The target is a STAS domain-containing protein from Micromonosporaceae: MRSSVLEVSTSPDGSVVIHPHGSVGPDRAVELQQLIVHTVRRVRPLRLIVDLADVHDLDPINLGSVAAACDLGDDHQVAVFLDNPNGSLARRLTAAGVPTQRVRVQ

The starting nanobody, numbered sequentially like the target, is: QVQLQESGGGLVQAGGSLRLSCTTSGFTSSIKTLSWFRQAPGEEREFVGRINVKSGTTRYADSVKGRFTISRDNAKNTFYLQMNSLKTEDTAVYYCAALGKDDYDAYWGQGTQVTVSS

A model of the two together, with the target as the first chain:
């Protein structure tokens, strides 16, 4: 039984928001990666926001995909922000090379 | 703050050409990218093209590559979307949008209608 959903919405300012709910485990890794890549390479919004408010933890594969989104965005002229990680997750994202200005508390 | 105003939309036959303008005002030196999006009735807004203001590098959606070109006239604070070989599926409201150098501030124009008739 799956307990997580990868919710996608568009905000009024033209950002795309990926908002994972519940548990995001390795069984969702391909889906999350493909969603990020599709958004950055095909949709190409002004901004991509990955809203981590409802994420307690990420396995290393999903952490890597989320951390890599910032570089992928730079390559495709899409600004990427990682919003509302808990303290532990924020530290892991920064250790994985995410610039601190890309991590936001909203 | 940046203000954007699109113009140049209208009715054009398939195979024809049209040039849209996006006139910028306000803190225009703060603009990092200028983008064109379009939205047809009942559809989600679709990326058309983007120019990085500093480098001049452009990116286009696959559906418009080779037909659409973004350019800039710095003296007029205006960006252009040259649309050639127009197809009926290009019919949409076209918007220009700017993202500021801080990646936070986003500005949108009000849109201009392009209608391509067969």
């Amino acid at each position: 039984m799956r307990s997580s959903v990868l919710e996608v919405s568009t905000s009024p300012d033209g950002s795309v928001v990926i908002h994972p709910h519940g548990s995001v485990g390795p069984d969702r890794a391909v889906e999350l990666q493909q969603l990020i890549v599709h958004t950055v390479r095909r949709v190409r919004p002004l901004r991509l926001i990955v809203d981590l408010a409802d994420v307690h933890d990420l396995d290393p594969i999903n952490l890597g995909s989320v951390a890599a989104a910032c570089d992928l965005g730079d390559d495709h002229q899409v600004a990427v922000f990682l919003d509302n990680p808990n303290g532990s997750l924020a530290r892991r994202l920064t250790a994985a090379g995410v610039p601190t200005q890309r991590v936001r508390v909203q | 703050q940046v203000q954007l105003q699109e113009s140049g939309g209208g009715l054009v036959q398939a195979g024809g050409s049209l040039r849209l303008s996006c006139t910028t005002s306000g803190f225009t030196s703060s603009i990092k990218t200028l983008s064109w999006f379009r939205q047809a009735p009942g559809e989600e807004r679709e990326f058309v093209g983007r120019i990085n203001v500093k480098s001049g590098t452009t990116r286009y959606a696959d559906s418009v590559k080779g037909r659409f070109t973004i350019s800039r006239d710095n003296a007029k604070n205006t960006f252009y979307l040259q649309m050639n070989s127009l197809k009926t599926e290009d019919t949409a409201v076209y918007y220009c949008a700017a993202l500021g150098k801080d990646d936070y501030d986003a500005y949108w124009g009000q849109g201009t209608q392009v209608t391509v008739s067969s």

All structures and binding effects here are computed predictions, not measurements.

The first candidate changes the nanobody's Lys54 to Gly and Ala106 to Ser, and is predicted to bind more tightly. Position 54 has no steady contact either way. Ala106 only grazes the target, whereas serine hydrogen-bonds to target Arg47 and the Asp13 backbone. That makes serine the likelier contributor, though the mutations arrive together. Both enter the baseline, the design that further mutations build on.

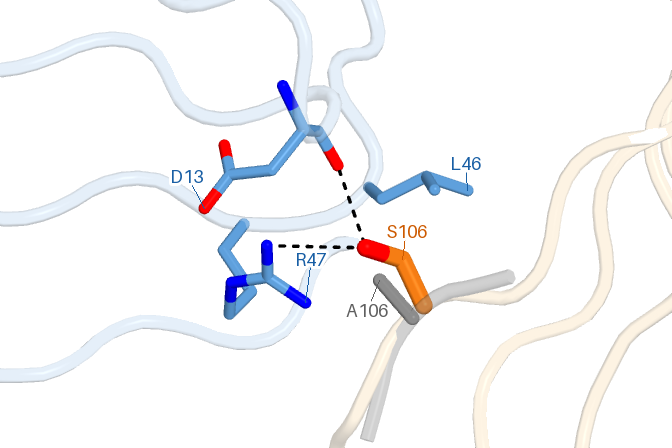
Ala106 to Ser near Asp13, Leu46 and Arg47, with the old side chain gray, the new one orange and target residues blue. The close-ups each come from a single predicted structure, whose polar contacts are dashed; the text goes by what most predictions agree on, which may be fewer bonds.

With Leu99 to Tyr, the nanobody is predicted to bind far more weakly. Leucine lightly touches target Leu46, Arg47 and Ala79, and the tyrosine version cannot be placed reliably. The ring may be too bulky, but there are no trustworthy contacts to confirm it. Leucine stays.

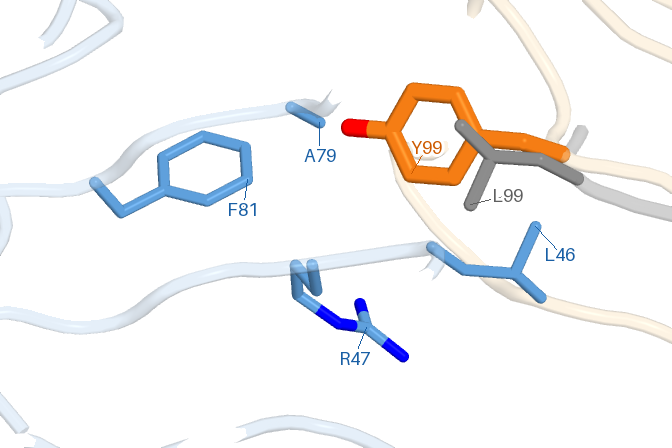
Leu99 to Tyr beside target Leu46, Arg47, Ala79 and Phe81.

Pairing Thr57 to Tyr with Tyr104 to Ser leaves predicted binding about the same. Both positions keep their backbone hydrogen bonds, to target Gln77 and Arg47 respectively. Serine gives up the ring's packing against target Ala79 and Phe81, while the nanobody's Asp103 gains contacts with Arg47 and Ala79, perhaps compensating. Neither mutation is kept.

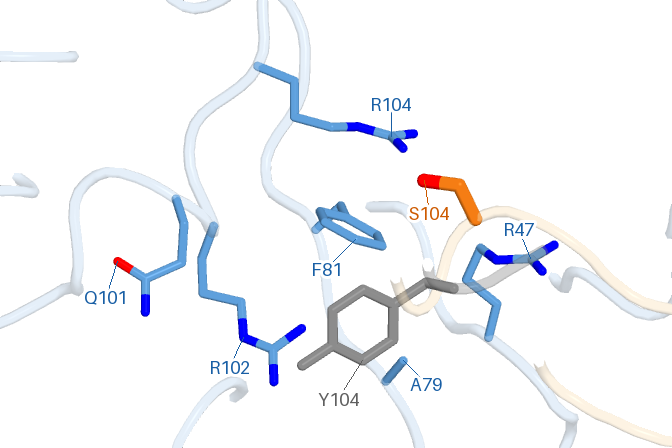
Tyr104 to Ser near target Arg47, Ala79 and Phe81.

A candidate carrying Tyr104 to Leu and Ser106 to Asp is predicted to bind much more weakly, and is dropped. Leucine still rests against target Phe81 but loses Ala79. Aspartate trades serine's hydrogen bonds for a salt bridge to target Arg47, yet also sits close to the negative Asp13. That repulsion may outweigh the bridge, although leucine could share the blame.

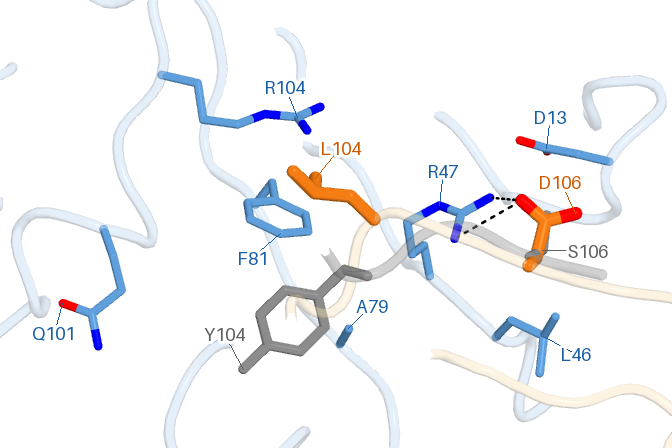
Tyr104 to Leu and Ser106 to Asp with target Asp13, Arg47, Ala79 and Phe81.

Arg50 to Lys together with Leu99 to Gly also gives far weaker predicted binding. In the baseline, Arg50 hydrogen-bonds to the target backbone at Arg44, Pro45 and Gln77. Lysine keeps the charge but lacks arginine's broad fan of donors, and glycine removes the side chain near target Leu46. With no dependable pose, either explanation is speculative, and the baseline stands.

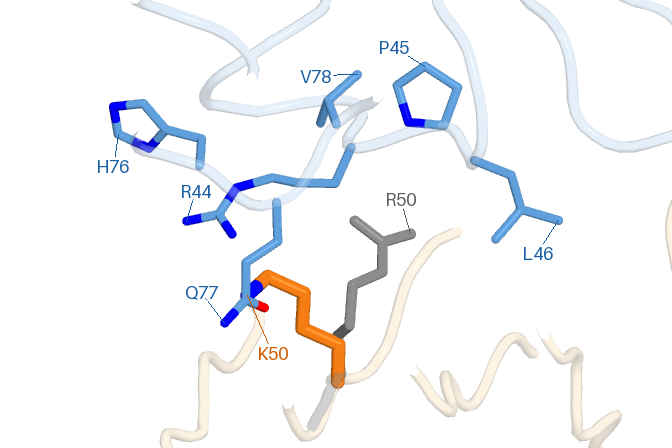
Arg50 to Lys, overlaid on the baseline pose, near target Arg44, Pro45 and Gln77.

Mutating Tyr104 to Glu and Asp105 to Ser yields a nanobody predicted to bind more tightly. Glutamate keeps the packing against target Phe81 and adds a salt bridge to the target's Arg104, a plausible source of the gain. It loses its backbone hydrogen bond to target Arg47, but neighboring Asp103 picks one up. Position 105 only skims Arg47 before and after. Both mutations join the baseline.

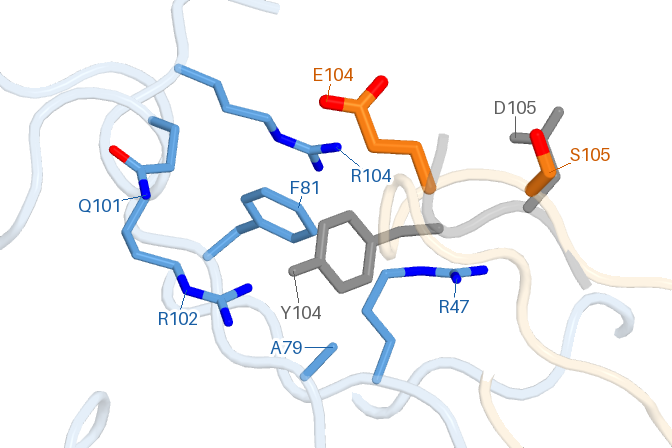
Tyr104 to Glu and Asp105 to Ser near target Arg47, Phe81 and Arg104.

Next come Arg59 to Lys and Leu99 to Phe, a combination predicted to bind far more weakly. Both original residues make only glancing contacts, and the candidate has no reliable placement. Every replacement of Leu99 so far has ended this way, suggesting that its shape matters more than its contacts imply. The pair is discarded.

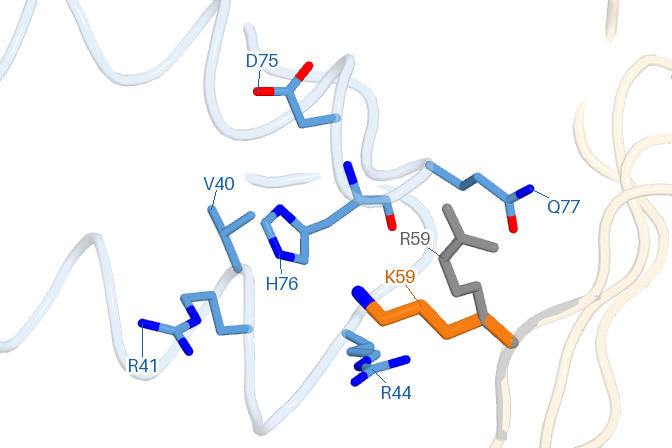
Arg59 to Lys, overlaid on the baseline pose, near target Arg44, Asp75 and Gln77.

The candidate with Asp103 to Glu and Ser106 to Asp is predicted to bind more weakly and is set aside. Glu103 preserves aspartate's contacts, including the salt bridge to target Arg102. Asp106 again bridges to target Arg47 while approaching Asp13, and the nanobody's Glu104 loses its packing on Phe81. Placing acid beside acid is again a reasonable suspect.

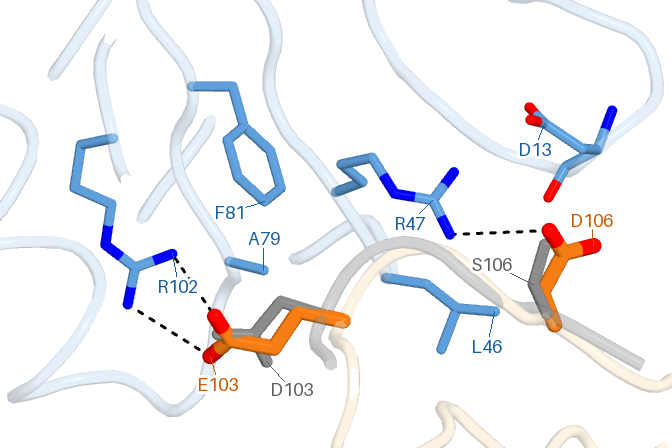
Asp103 to Glu and Ser106 to Asp with target Asp13, Arg47, Phe81 and Arg102.

On its own, Asp103 to Tyr weakens predicted binding. Tyrosine retains the backbone hydrogen bond to target Arg47 and the packing against Ala79 and Phe81, but merely leans on Arg102 where aspartate forms a salt bridge. Charge appears to be worth more than added surface here, so aspartate remains.

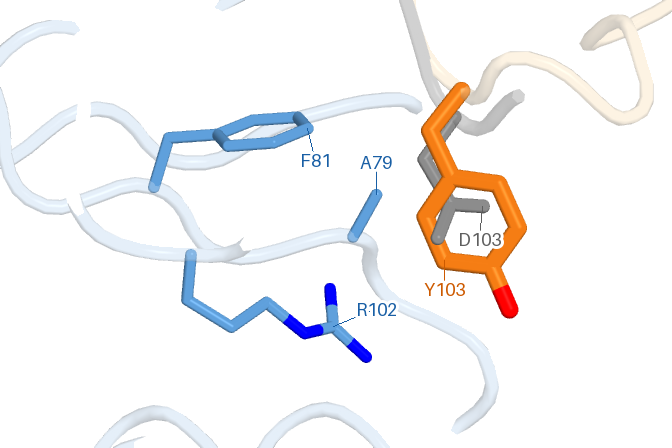
Asp103 to Tyr beside target Ala79, Phe81 and Arg102.

After Ala97 to Leu and Ala98 to Met, the nanobody is predicted to bind much more weakly. Ala97 sits against target Leu46, and Ala98 just brushes it. Larger side chains might crowd that leucine or disturb the nanobody's own loop, but the pose is too uncertain to tell. Both alanines stay.

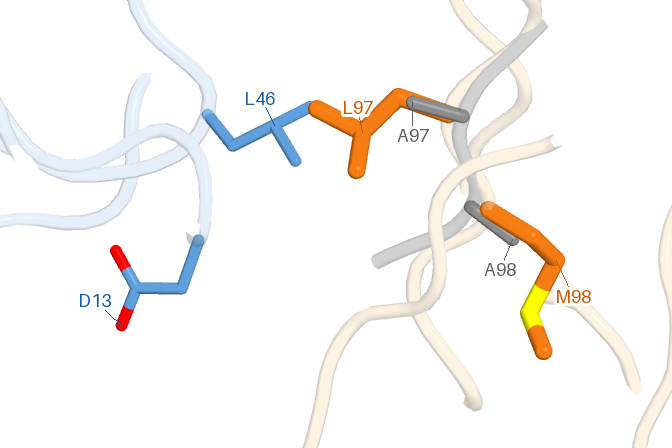
Ala97 to Leu and Ala98 to Met, overlaid on the baseline pose, near target Asp13 and Leu46.

Combining Arg50 to Asn with Thr57 to Lys produces a candidate predicted to bind more weakly, leaving the baseline unchanged. The shorter asparagine still hydrogen-bonds to target Gln77 but loses the backbone bonds to Arg44 and Pro45. Lys57 keeps threonine's backbone bond to Gln77, so lost reach at position 50 is the more visible explanation.

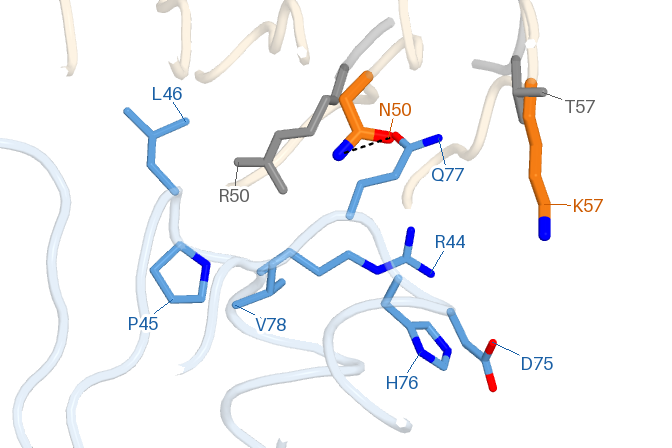
Arg50 to Asn and Thr57 to Lys near target Arg44, Pro45 and Gln77.

With the single mutation Arg59 to Asp, the nanobody is predicted to bind more tightly. Arginine hovers near target Arg44, Asp75 and Gln77 with little contact, whereas aspartate forms a salt bridge to Arg44. Reversing the charge probably turns an unfavorable neighbor into a partner. The nanobody's Thr33 and Asn52 also gain contacts with Gln77. Asp59 is carried forward.

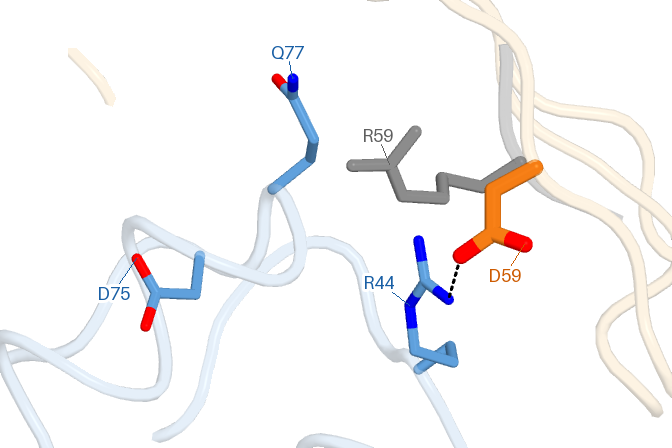
Arg59 to Asp beside target Arg44, Asp75 and Gln77.

Predicted binding weakens when Arg50 to Tyr accompanies Ser105 to Arg, and neither is retained. Tyrosine still lies against target Gln77 and removes a positive charge near Arg44, but it forfeits all of arginine's hydrogen bonds to the target backbone. Position 105 remains at the fringe of target Arg47.

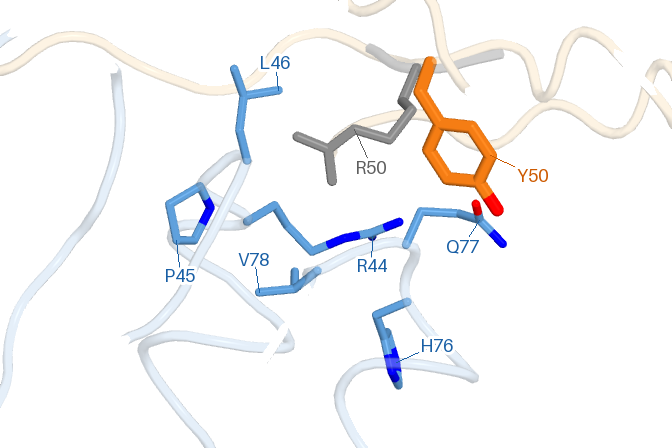
Arg50 to Tyr near target Arg44, Pro45 and Gln77.

The candidate with only Ser105 to Arg is predicted to bind about as tightly as the baseline, which keeps its serine. Either side chain scarcely meets target Arg47. This points to Tyr50 as the cause of the previous candidate's loss.

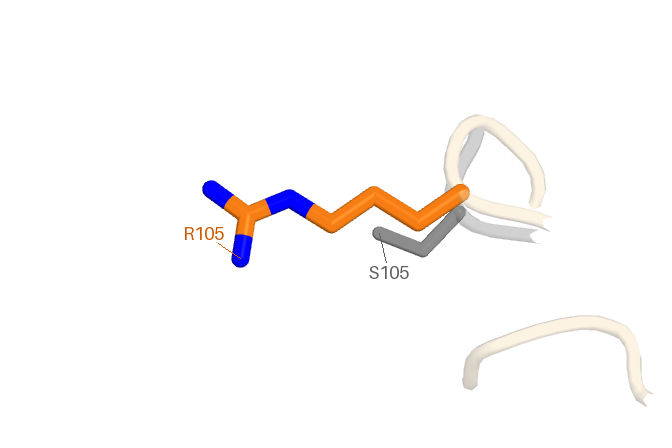
Ser105 to Arg, with no target residue close enough to be drawn.

Changing Asp103 to Trp and Ser105 to Lys gives a nanobody predicted to bind more weakly. Like tyrosine, tryptophan covers target Ala79, Phe81 and Arg102 but cannot form the salt bridge. Lys105 hardly engages target Arg47, so the missing acid is the likelier cause. Both mutations are dropped.

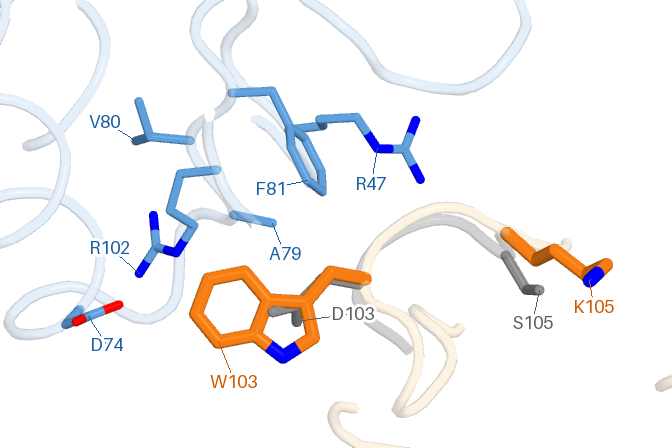
Asp103 to Trp and Ser105 to Lys with target Arg47, Ala79, Phe81 and Arg102.

Thr33 to His makes no appreciable difference to predicted binding and is not adopted. Histidine keeps threonine's packing against target Gln77 and adds a hydrogen bond to its backbone. The contacts do not explain why that bond brings no benefit.

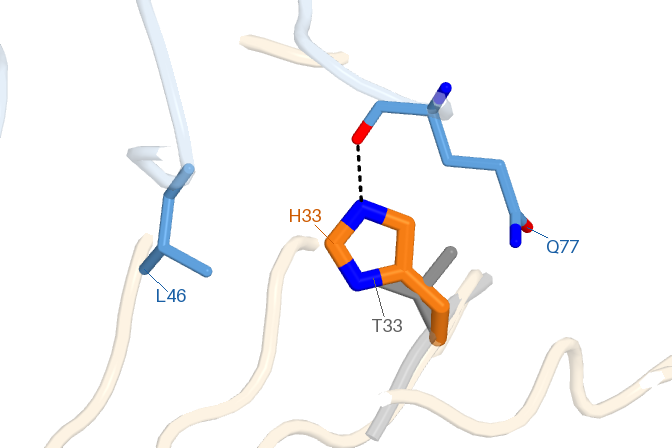
Thr33 to His near target Leu46 and Gln77.

With Ser106 to Phe, the candidate is predicted to bind far more weakly. The ring presses against target Asp13 and Arg47 but cannot replace serine's hydrogen bonds. The nanobody's Ala97, Asp103 and Trp108 lose contacts too, as if the bulk were prying the surfaces apart. Serine stays.

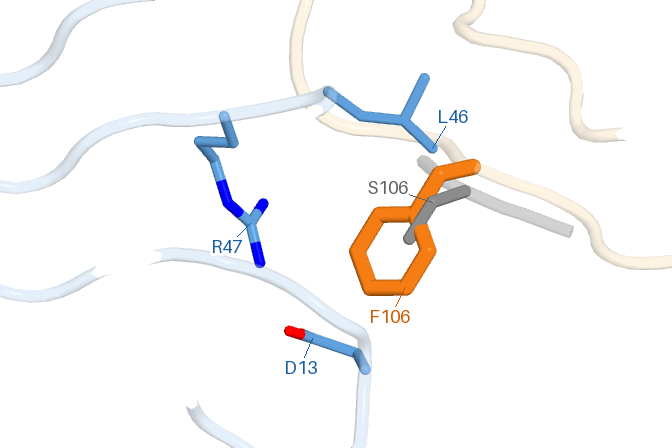
Ser106 to Phe beside target Asp13, Leu46 and Arg47.

Asp59 to Arg plus Glu104 to Gly is predicted to bind much more weakly as well, and is discarded. The salt bridges to target Arg44 and Arg104 both vanish, along with position 104's packing on Phe81. Glycine gains a backbone hydrogen bond to target Arg47, apparently too little to compensate.

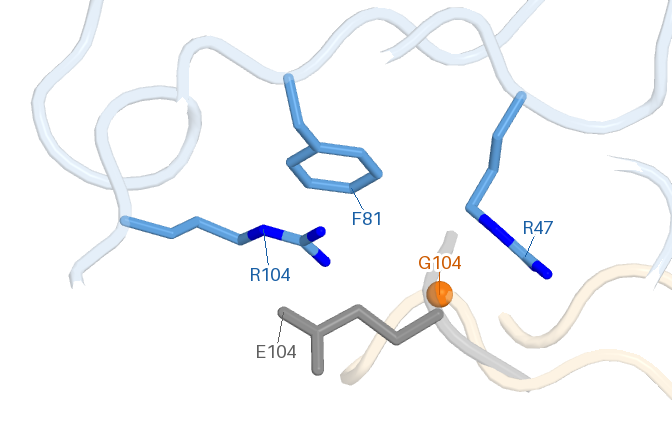
Glu104 to Gly near target Arg47, Phe81 and Arg104.

The best design carries Lys54 to Gly, Arg59 to Asp, Tyr104 to Glu, Asp105 to Ser and Ala106 to Ser. It has a confidently modelled interface and is predicted to bind far more tightly than the starting nanobody.

Its sequence is: QVQLQESGGGLVQAGGSLRLSCTTSGFTSSIKTLSWFRQAPGEEREFVGRINVGSGTTDYADSVKGRFTISRDNAKNTFYLQMNSLKTEDTAVYYCAALGKDDESSYWGQGTQVTVSS

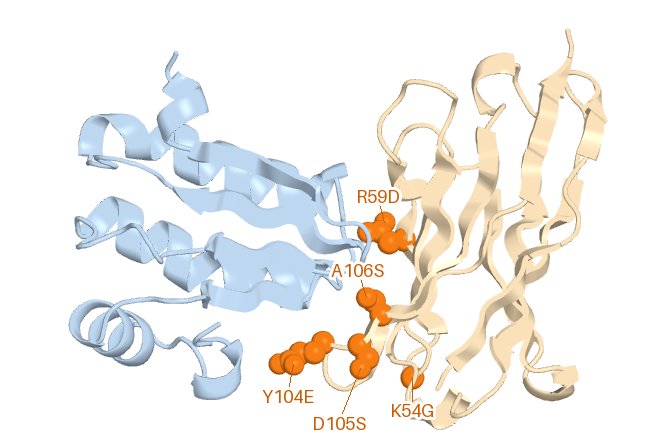
The final complex, with the target pale blue, the nanobody pale orange and side chains that differ from the start as orange spheres.

Against this target, the predictions favor acids placed opposite its arginines: the nanobody's Asp59, Asp103 and Glu104 pair with target Arg44, Arg102 and Arg104 respectively. Single mutations support the first two, while the case for Glu104 rests on paired changes. The predictions also favor arginine at nanobody position 50, where it reaches the target backbone, and a small, neutral hydrogen-bonding serine at 106, between target Asp13 and Arg47. The nanobody's Phe37, Ala97, Leu99 and Trp108 supply a hydrophobic seat for target Leu46.

The changes to avoid are an acid or a large ring at 106, an aromatic at 103, added bulk at 97 and 98 together, and replacement of Arg50 or Leu99. Positions 33 and 105 look more forgiving. Overall, predicted binding benefits more from well-placed charges and hydrogen bonds than from larger side chains.